Target, a stress-response A/B barrel domain-containing protein from Nautiliaceae (possibly a single domain): MIKHVVIFKTQKNAPLNEFKKRIEDLKIYIKEIKSIEVGIDIRFDKNPSDFCVITKVENIKDLEIYATHPKHLEVIEFIKPYIKERCVVDYEK

Starting nanobody, numbered sequentially: QVQLVESGGGSAQPGGSLRLSCAVSGSGFYYVNMGWFRQAPGKQRELVARITVADGEINYADSVKGRFTISRDNGWNTVYLQSNSLKPEDSAVYYCNVNAYDERTLDVDDYWGQGTQVTVSS

Predicted starting complex, target first:
Amino acid sequence: MIKHVVIFKTQKNAPLNEFKKRIEDLKIYIKEIKSIEVGIDIRFDKNPSDFCVITKVENIKDLEIYATHPKHLEVIEFIKPYIKERCVVDYEK
Amino acid sequence: QVQLVESGGGSAQPGGSLRLSCAVSGSGFYYVNMGWFRQAPGKQRELVARITVADGEINYADSVKGRFTISRDNGWNTVYLQSNSLKPEDSAVYYCNVNAYDERTLDVDDYWGQGTQVTVSS
Repeated sequence: MIKHVVIFKTQKNAPLNEFKKRIEDLKIYIKEIKSIEVGIDIRFDKNPSDFCVITKVENIKDLEIYATHPKHLEVIEFIKPYIKERCVVDYEK
Repeated sequence: QVQLVESGGGSAQPGGSLRLSCAVSGSGFYYVNMGWFRQAPGKQRELVARITVADGEINYADSVKGRFTISRDNGWNTVYLQSNSLKPEDSAVYYCNVNAYDERTLDVDDYWGQGTQVTVSS
């Protein structure tokens, strides 16, 4: 199993709850997603990120299918205007 | 940057064949689609053939079905177009195309080769 963890910083006006809904709904369309979760920052430390996405897939092939899936790319198009920074780590559990 | 280099264009007689090749290179991208487009003088650029990388689905323009075959190597480093039973109306500049997702910038963009001329005698 692979965990795909992405952390985003956004513009102040980003509709984070809408991002959460749209991203978590990808599980409906993309069978390769074993689990998906969006976390929105609640602590507001000095330099926090704004939200994260945690996606679990079986293997690297399935990660590629997820990344290029038309439904995923629709969500990427929606969020892109609001994104300032992106960090990622991929690991095996 | 995705870089595309076409080869294999040239002249053919009606009923002849040409094999086009496109060398694809780049790092940090997920390839979404790979394919071939063409543009004849005075016409819009049109899809000829496309492969979806994730599932291998192939789509052909109606005008080339049964005559042209798109293929690729296992690593997606080269995309081919086998063009058989060529007709004068197939004369055009043929462009290799890759649609790619850059997860760093969140961009999905089309990348194009410089084009290779195919000329079929009338």

All structures and binding outcomes here are computed predictions, not measurements.

## Variant 1

With Y30H, A54I and L106F, interaction with the target is predicted to be strongly disfavoured relative to the starting template. Originally, Y30 in CDR1 rests on target E64, A67 and T68, A54 in CDR2 grazes the target nearby, and L106 in CDR3 meets target I76, K80 and I83. The variant cannot be placed reliably, so no mutation can be singled out.

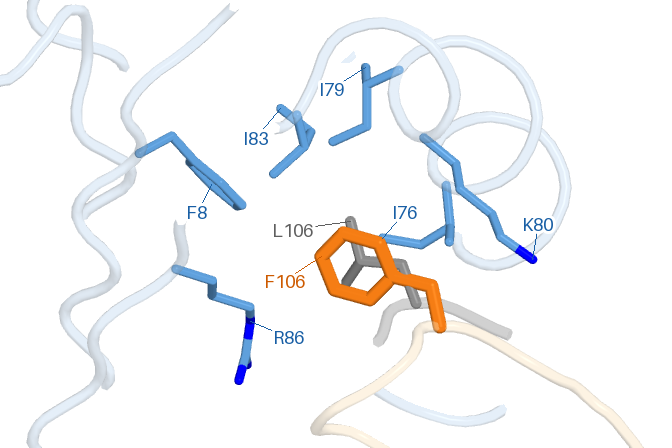
L106F near target I76, K80 and I83, with the old side chain gray, the new one orange and target residues blue. These views use one predicted model apiece and draw its polar contacts as dashes; the discussion ignores those that don't recur across predictions.

## Variant 2

It would seem that Y30D, Y31N and L106I leave predicted affinity far lower. No dependable pose emerges. Y31 only brushes target T68, but Y30D trades a contacting ring for a negative charge beside target E64, a plausible source of repulsion.

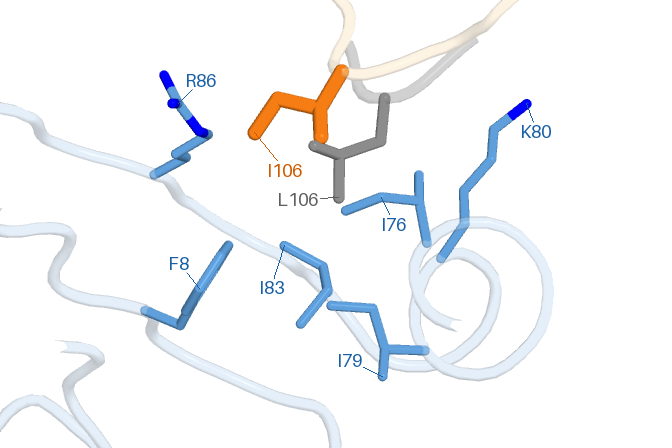
L106I, laid onto the earlier pose, near target I76, K80 and I83.

## Variant 3

The modelled complex bearing A54N and Y101F is likely no different in strength from the template's. N54 hydrogen-bonds to target T68 and the I65 backbone. In CDR3, F101 keeps target H72, L73 and I76 but loses A67. Binder E103 gains a hydrogen bond to target H4, while binder V108 leaves target L73. Gains and losses may cancel, and the template stays.

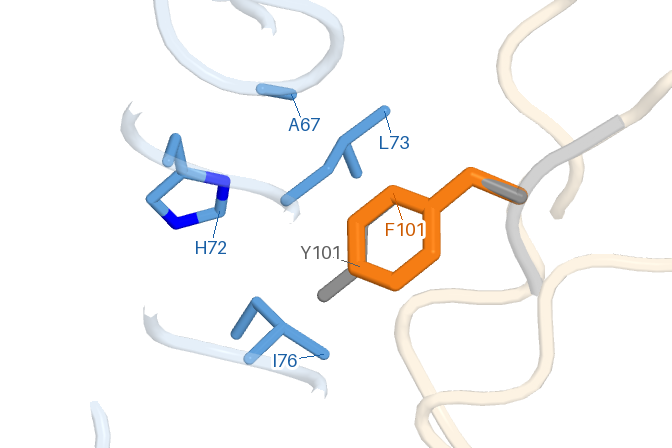
Y101F beside target A67, H72, L73 and I76.

## Variant 4

Under Y31R, A54S and L106M, predicted interaction is essentially unaffected. R31 and S54 only skim the target. The flexible M106 keeps leucine's partners and adds target F8, I79 and R86, while binder V108 loses target L73. The wider reach brings no net gain, and nothing is carried forward.

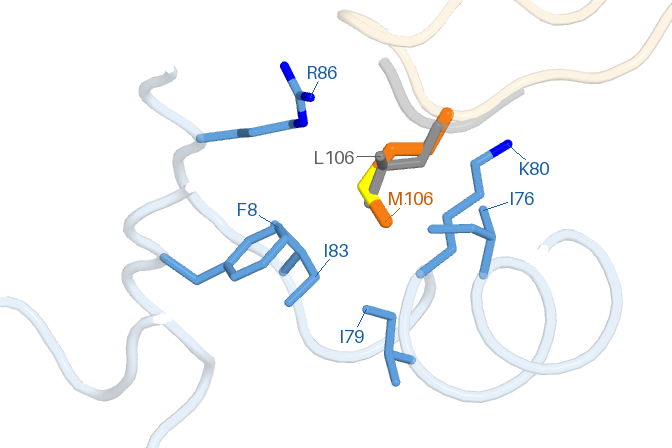
L106M among target F8, I76, I79, K80, I83 and R86.

## Variant 5

R104K and V108T, both in CDR3, appear to leave predicted affinity where it was. K104 gives up a marginal contact with target R86. The more polar T108 only grazes target L73 and E77, where valine lay against L73. Both positions seem peripheral, and the template is unchanged.

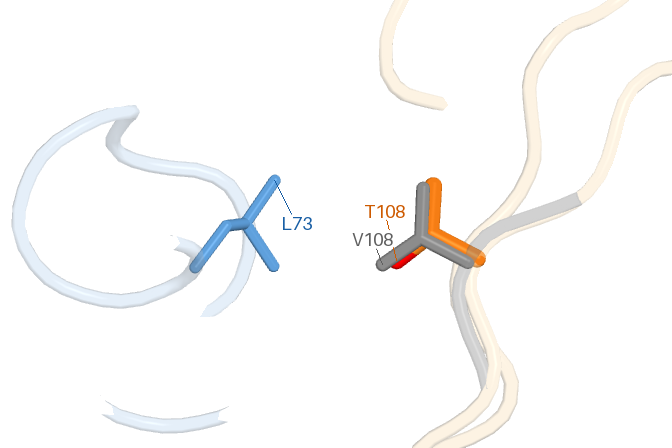
V108T beside target L73.

## Variant 6

The complex bearing E103Q and D107W is expected to be much looser. In the template, these CDR3 acids form salt bridges, E103 with target R86 and D107 with target K80. Removing both charges while adding a bulky ring may be too disruptive, though the pose is too uncertain to tell.

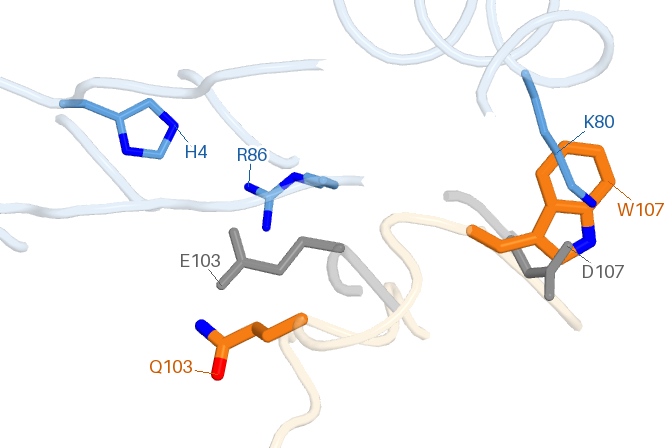
E103Q and D107W, laid onto the earlier pose, near target H4, K80 and R86.

## Variant 7

Under V32E, E103W and T105Y, modelled interaction is heavily disfavoured. V32E puts a charge where CDR1 meets target T68 and L73, E103W removes the partner of target R86, and T105Y enlarges a residue that just reaches target K80. Without a credible pose, their effects cannot be separated.

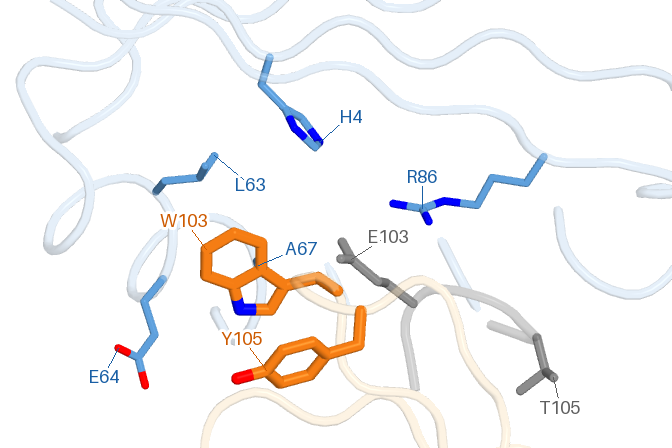
E103W and T105Y, shown with target H4, L63, E64, A67 and R86.

## Variant 8

It would seem that Y30F, A54Y and L106M leave predicted affinity higher, and this variant becomes the template. F30 keeps target E64, A67 and T68 without the hydroxyl. Y54 lies against target I65, H69 and P70, covering surface that alanine could hardly reach. M106 again adds target F8, I79 and R86, and binder V108 again loses target L73. Since L106M also appeared in the neutral variant 4, the aromatic changes may matter more, though neither is isolated.

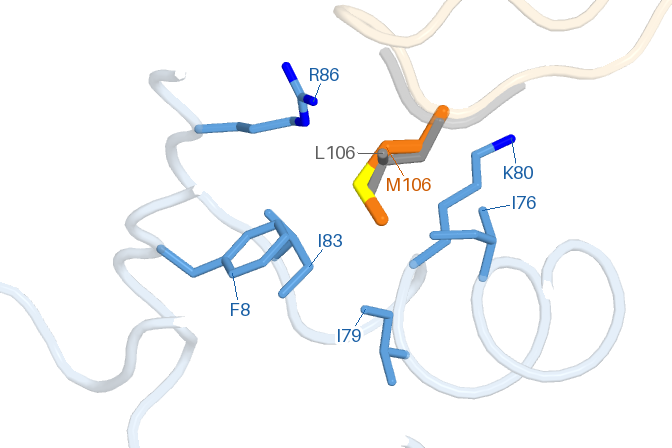
L106M with target F8, I76, I79, K80, I83 and R86.

## Variant 9

The modelled complex bearing V32Q and Y54T is likely far looser than the template's. Q32 hydrogen-bonds to the backbone of target T68 but loses L73, while T54 keeps only target I65, leaving H69 and P70. Binder F30 gains target L63 and binder V108 regains target L73, apparently too little to offset the lost coverage.

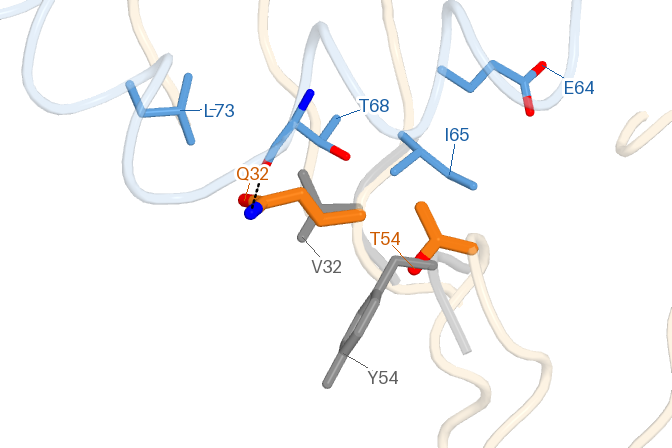
V32Q and Y54T, with the old binder laid onto the new pose, near target E64, I65, T68 and L73.

## Variant 10

With F30K, Y54S and E103W, interaction is predicted to be sharply disfavoured. No reliable complex is obtained. Both recently introduced rings are removed, along with E103's salt bridge to target R86 and hydrogen bond to target H4. Any of these losses could contribute.

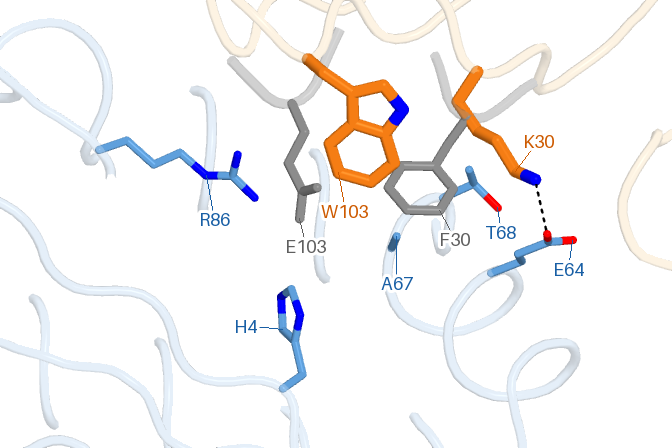
F30K and E103W near target H4, E64, A67, T68 and R86.

## Variant 11

N33S and D107N appear to leave predicted affinity higher, and both enter the template. Binder position 33, in CDR1, makes no persistent target contact before or after. N107 replaces the salt bridge to target K80 with a hydrogen bond, so a charge is not required here. The contacts do not explain the gain.

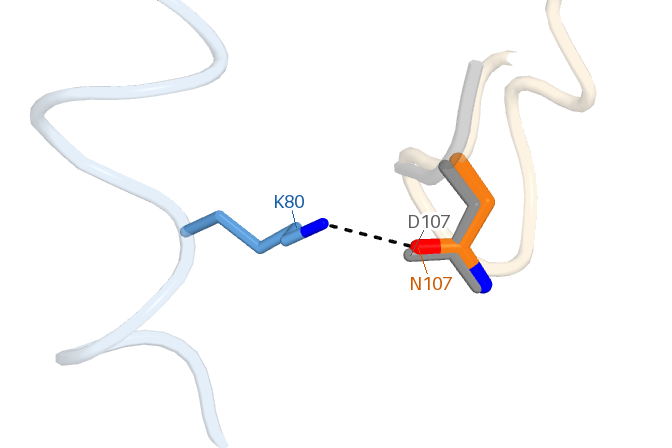
D107N beside target K80.

## Variant 12

The complex bearing F30Y, Y31R and Y54S is expected to be much looser. Y30 contacts target T68 but not L63, which F30 reaches in this template. R31, like tyrosine, only brushes target T68. S54 skims target H69 and P70 where the ring sat firmly, so reduced nonpolar contact is a plausible cause.

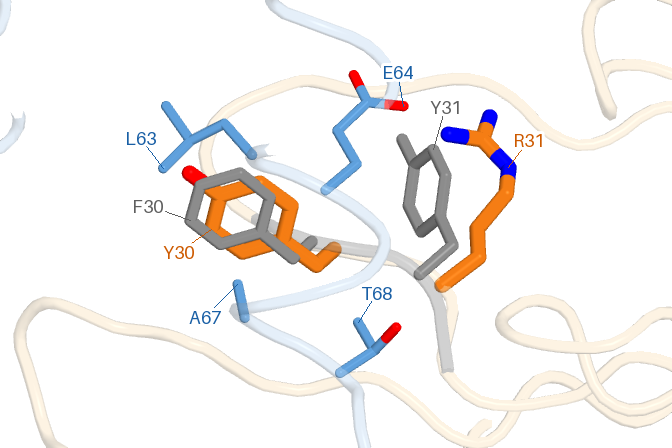
F30Y and Y31R near target L63, E64, A67 and T68.

## Variant 13

Under R104Y, M106I and N107T, predicted interaction is strongly disfavoured. Y104 remains marginal at target R86. The shorter, branched I106 loses target F8 and I79, despite gaining R86 and a backbone hydrogen bond to K80. T107 loses asparagine's hydrogen bond to target K80. Binder Y101 picks up target H72, but reduced reach at 106 and 107 may outweigh that.

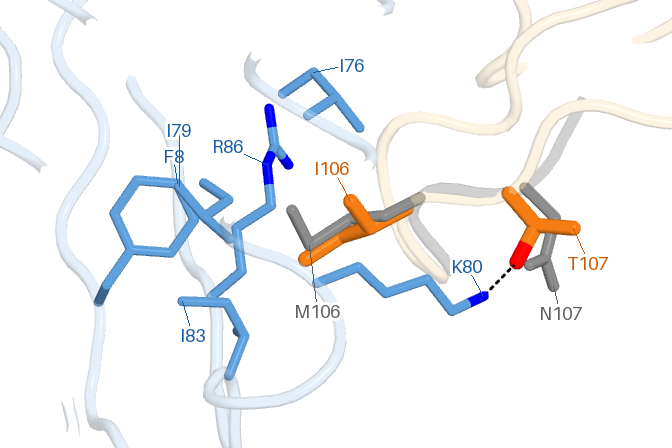
M106I and N107T among target F8, I76, I79, K80, I83 and R86.

## Variant 14

It would seem that F30Y, V32H and Y101W leave predicted affinity far lower. Each enlarges a contacting side chain: F30 at target L63, E64 and A67, V32 at target T68 and L73, and Y101 at target L73 and I76. Crowding is possible, but there is no trustworthy pose to confirm it.

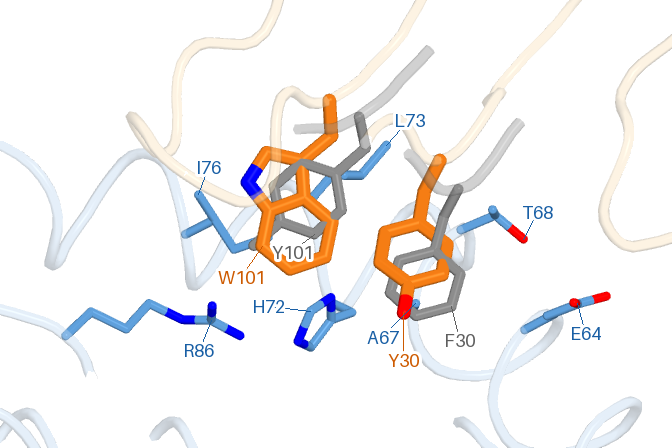
F30Y and Y101W near target E64, A67, T68, H72, L73 and I76.

## Variant 15

The modelled complex bearing Y31L, S33N and Y54S is likely looser than the template's. L31 still only grazes target T68, and N33 stays off the interface. S54 again gives up firm contact with target H69 and P70. Further away, binder E103 loses hydrogen bonds to target H4 and R86, and binder M106 loses target F8, suggesting a shift in seating.

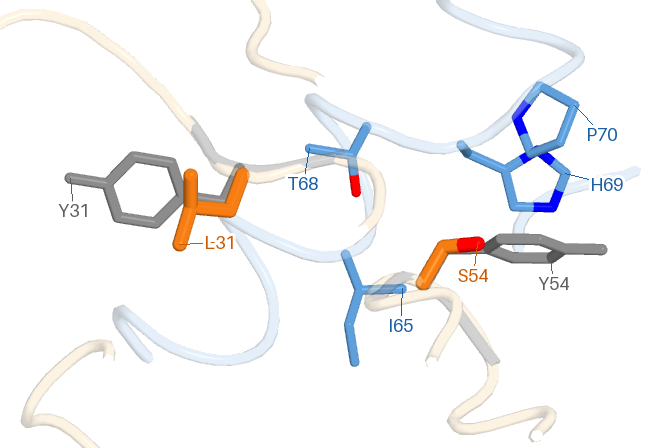
Y31L and Y54S near target I65, T68, H69 and P70.

## Variant 16

With F30Y, S33T and Y54A, interaction is predicted to be heavily disfavoured. Y30 again swaps target L63 for T68, T33 makes no lasting contact, and A54 meets target I65 instead of H69 and P70. As in variant 12, reverting position 30 while shrinking 54 accompanies a large drop, suggesting that one or both rings matter.

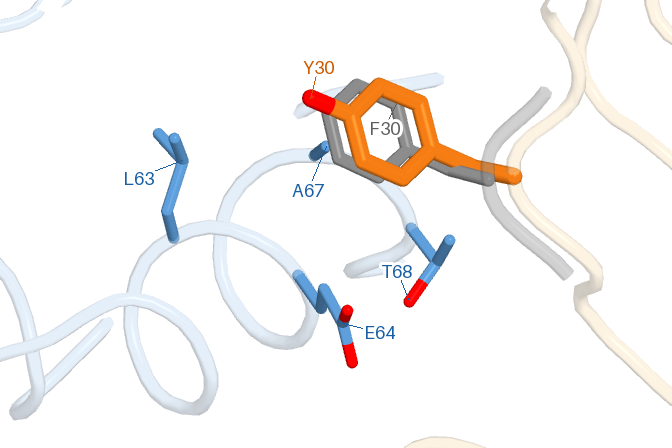
F30Y beside target L63, E64, A67 and T68.

## Variant 17

Y31H, M34L and D110S appear to leave predicted affinity higher, and all are kept. Where tyrosine only brushed target T68, H31 lies against target E64, with both side-chain and backbone hydrogen bonds. L34 in CDR1 and S110 in CDR3 stay off the interface, like their predecessors.

Binder F30 gains target T68, and binder V53 gains target E64. M106 adds a backbone hydrogen bond to target K80 but loses F8, and binder V32 loses target L73. H31 offers the most direct explanation for the gain, though it is not tested alone.

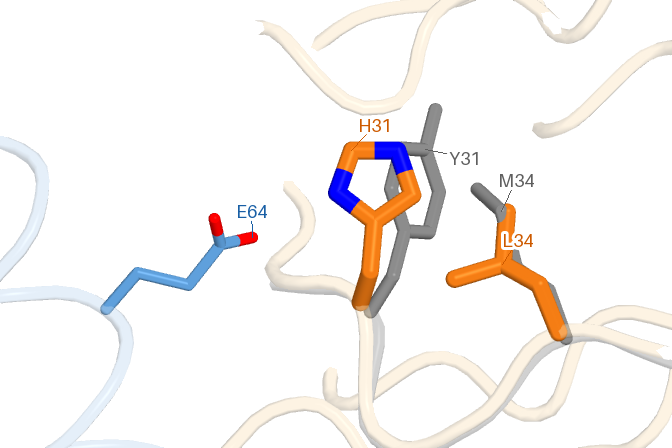
Y31H and M34L, shown with target E64.

## What the predictions favor

Variant 17 is the best design overall, with a confidently modelled interface and predicted binding far better than the start. It carries Y30F, Y31H, N33S, M34L, A54Y, L106M, D107N and D110S.

Final sequence: QVQLVESGGGSAQPGGSLRLSCAVSGSGFFHVSLGWFRQAPGKQRELVARITVYDGEINYADSVKGRFTISRDNGWNTVYLQSNSLKPEDSAVYYCNVNAYDERTMNVDSYWGQGTQVTVSS

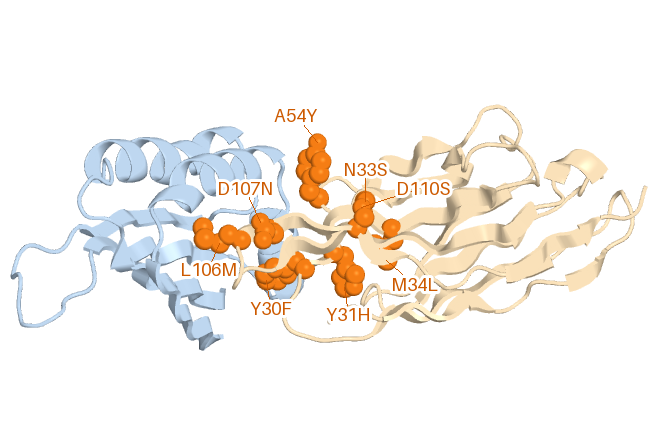
The final complex, with the target pale blue, the binder pale orange and side chains that differ from the start as orange spheres.

The predictions favor nonpolar coverage of the target's helices, supported by polar contacts. In CDR1 and CDR2, that means phenylalanine at 30 against target L63, E64, A67 and T68, a hydrogen-bonding histidine at 31 for target E64, compact valine at 32 by target T68, and tyrosine at 54 over target H69 and P70.

In CDR3, they favor an aromatic ring at 101 on target L73 and I76, glutamate at 103 for target R86, flexible methionine at 106 among target I76, I79, K80 and I83, and asparagine at 107 for target K80. Positions 104 and 108 tolerate the conservative changes tried.

Because mutations come in groups, the cautions are inferences. The predictions argue against charged or small polar residues at 30, larger polar ones at 32, shrinking Y54, losing the acid at 103, and isoleucine or phenylalanine at 106.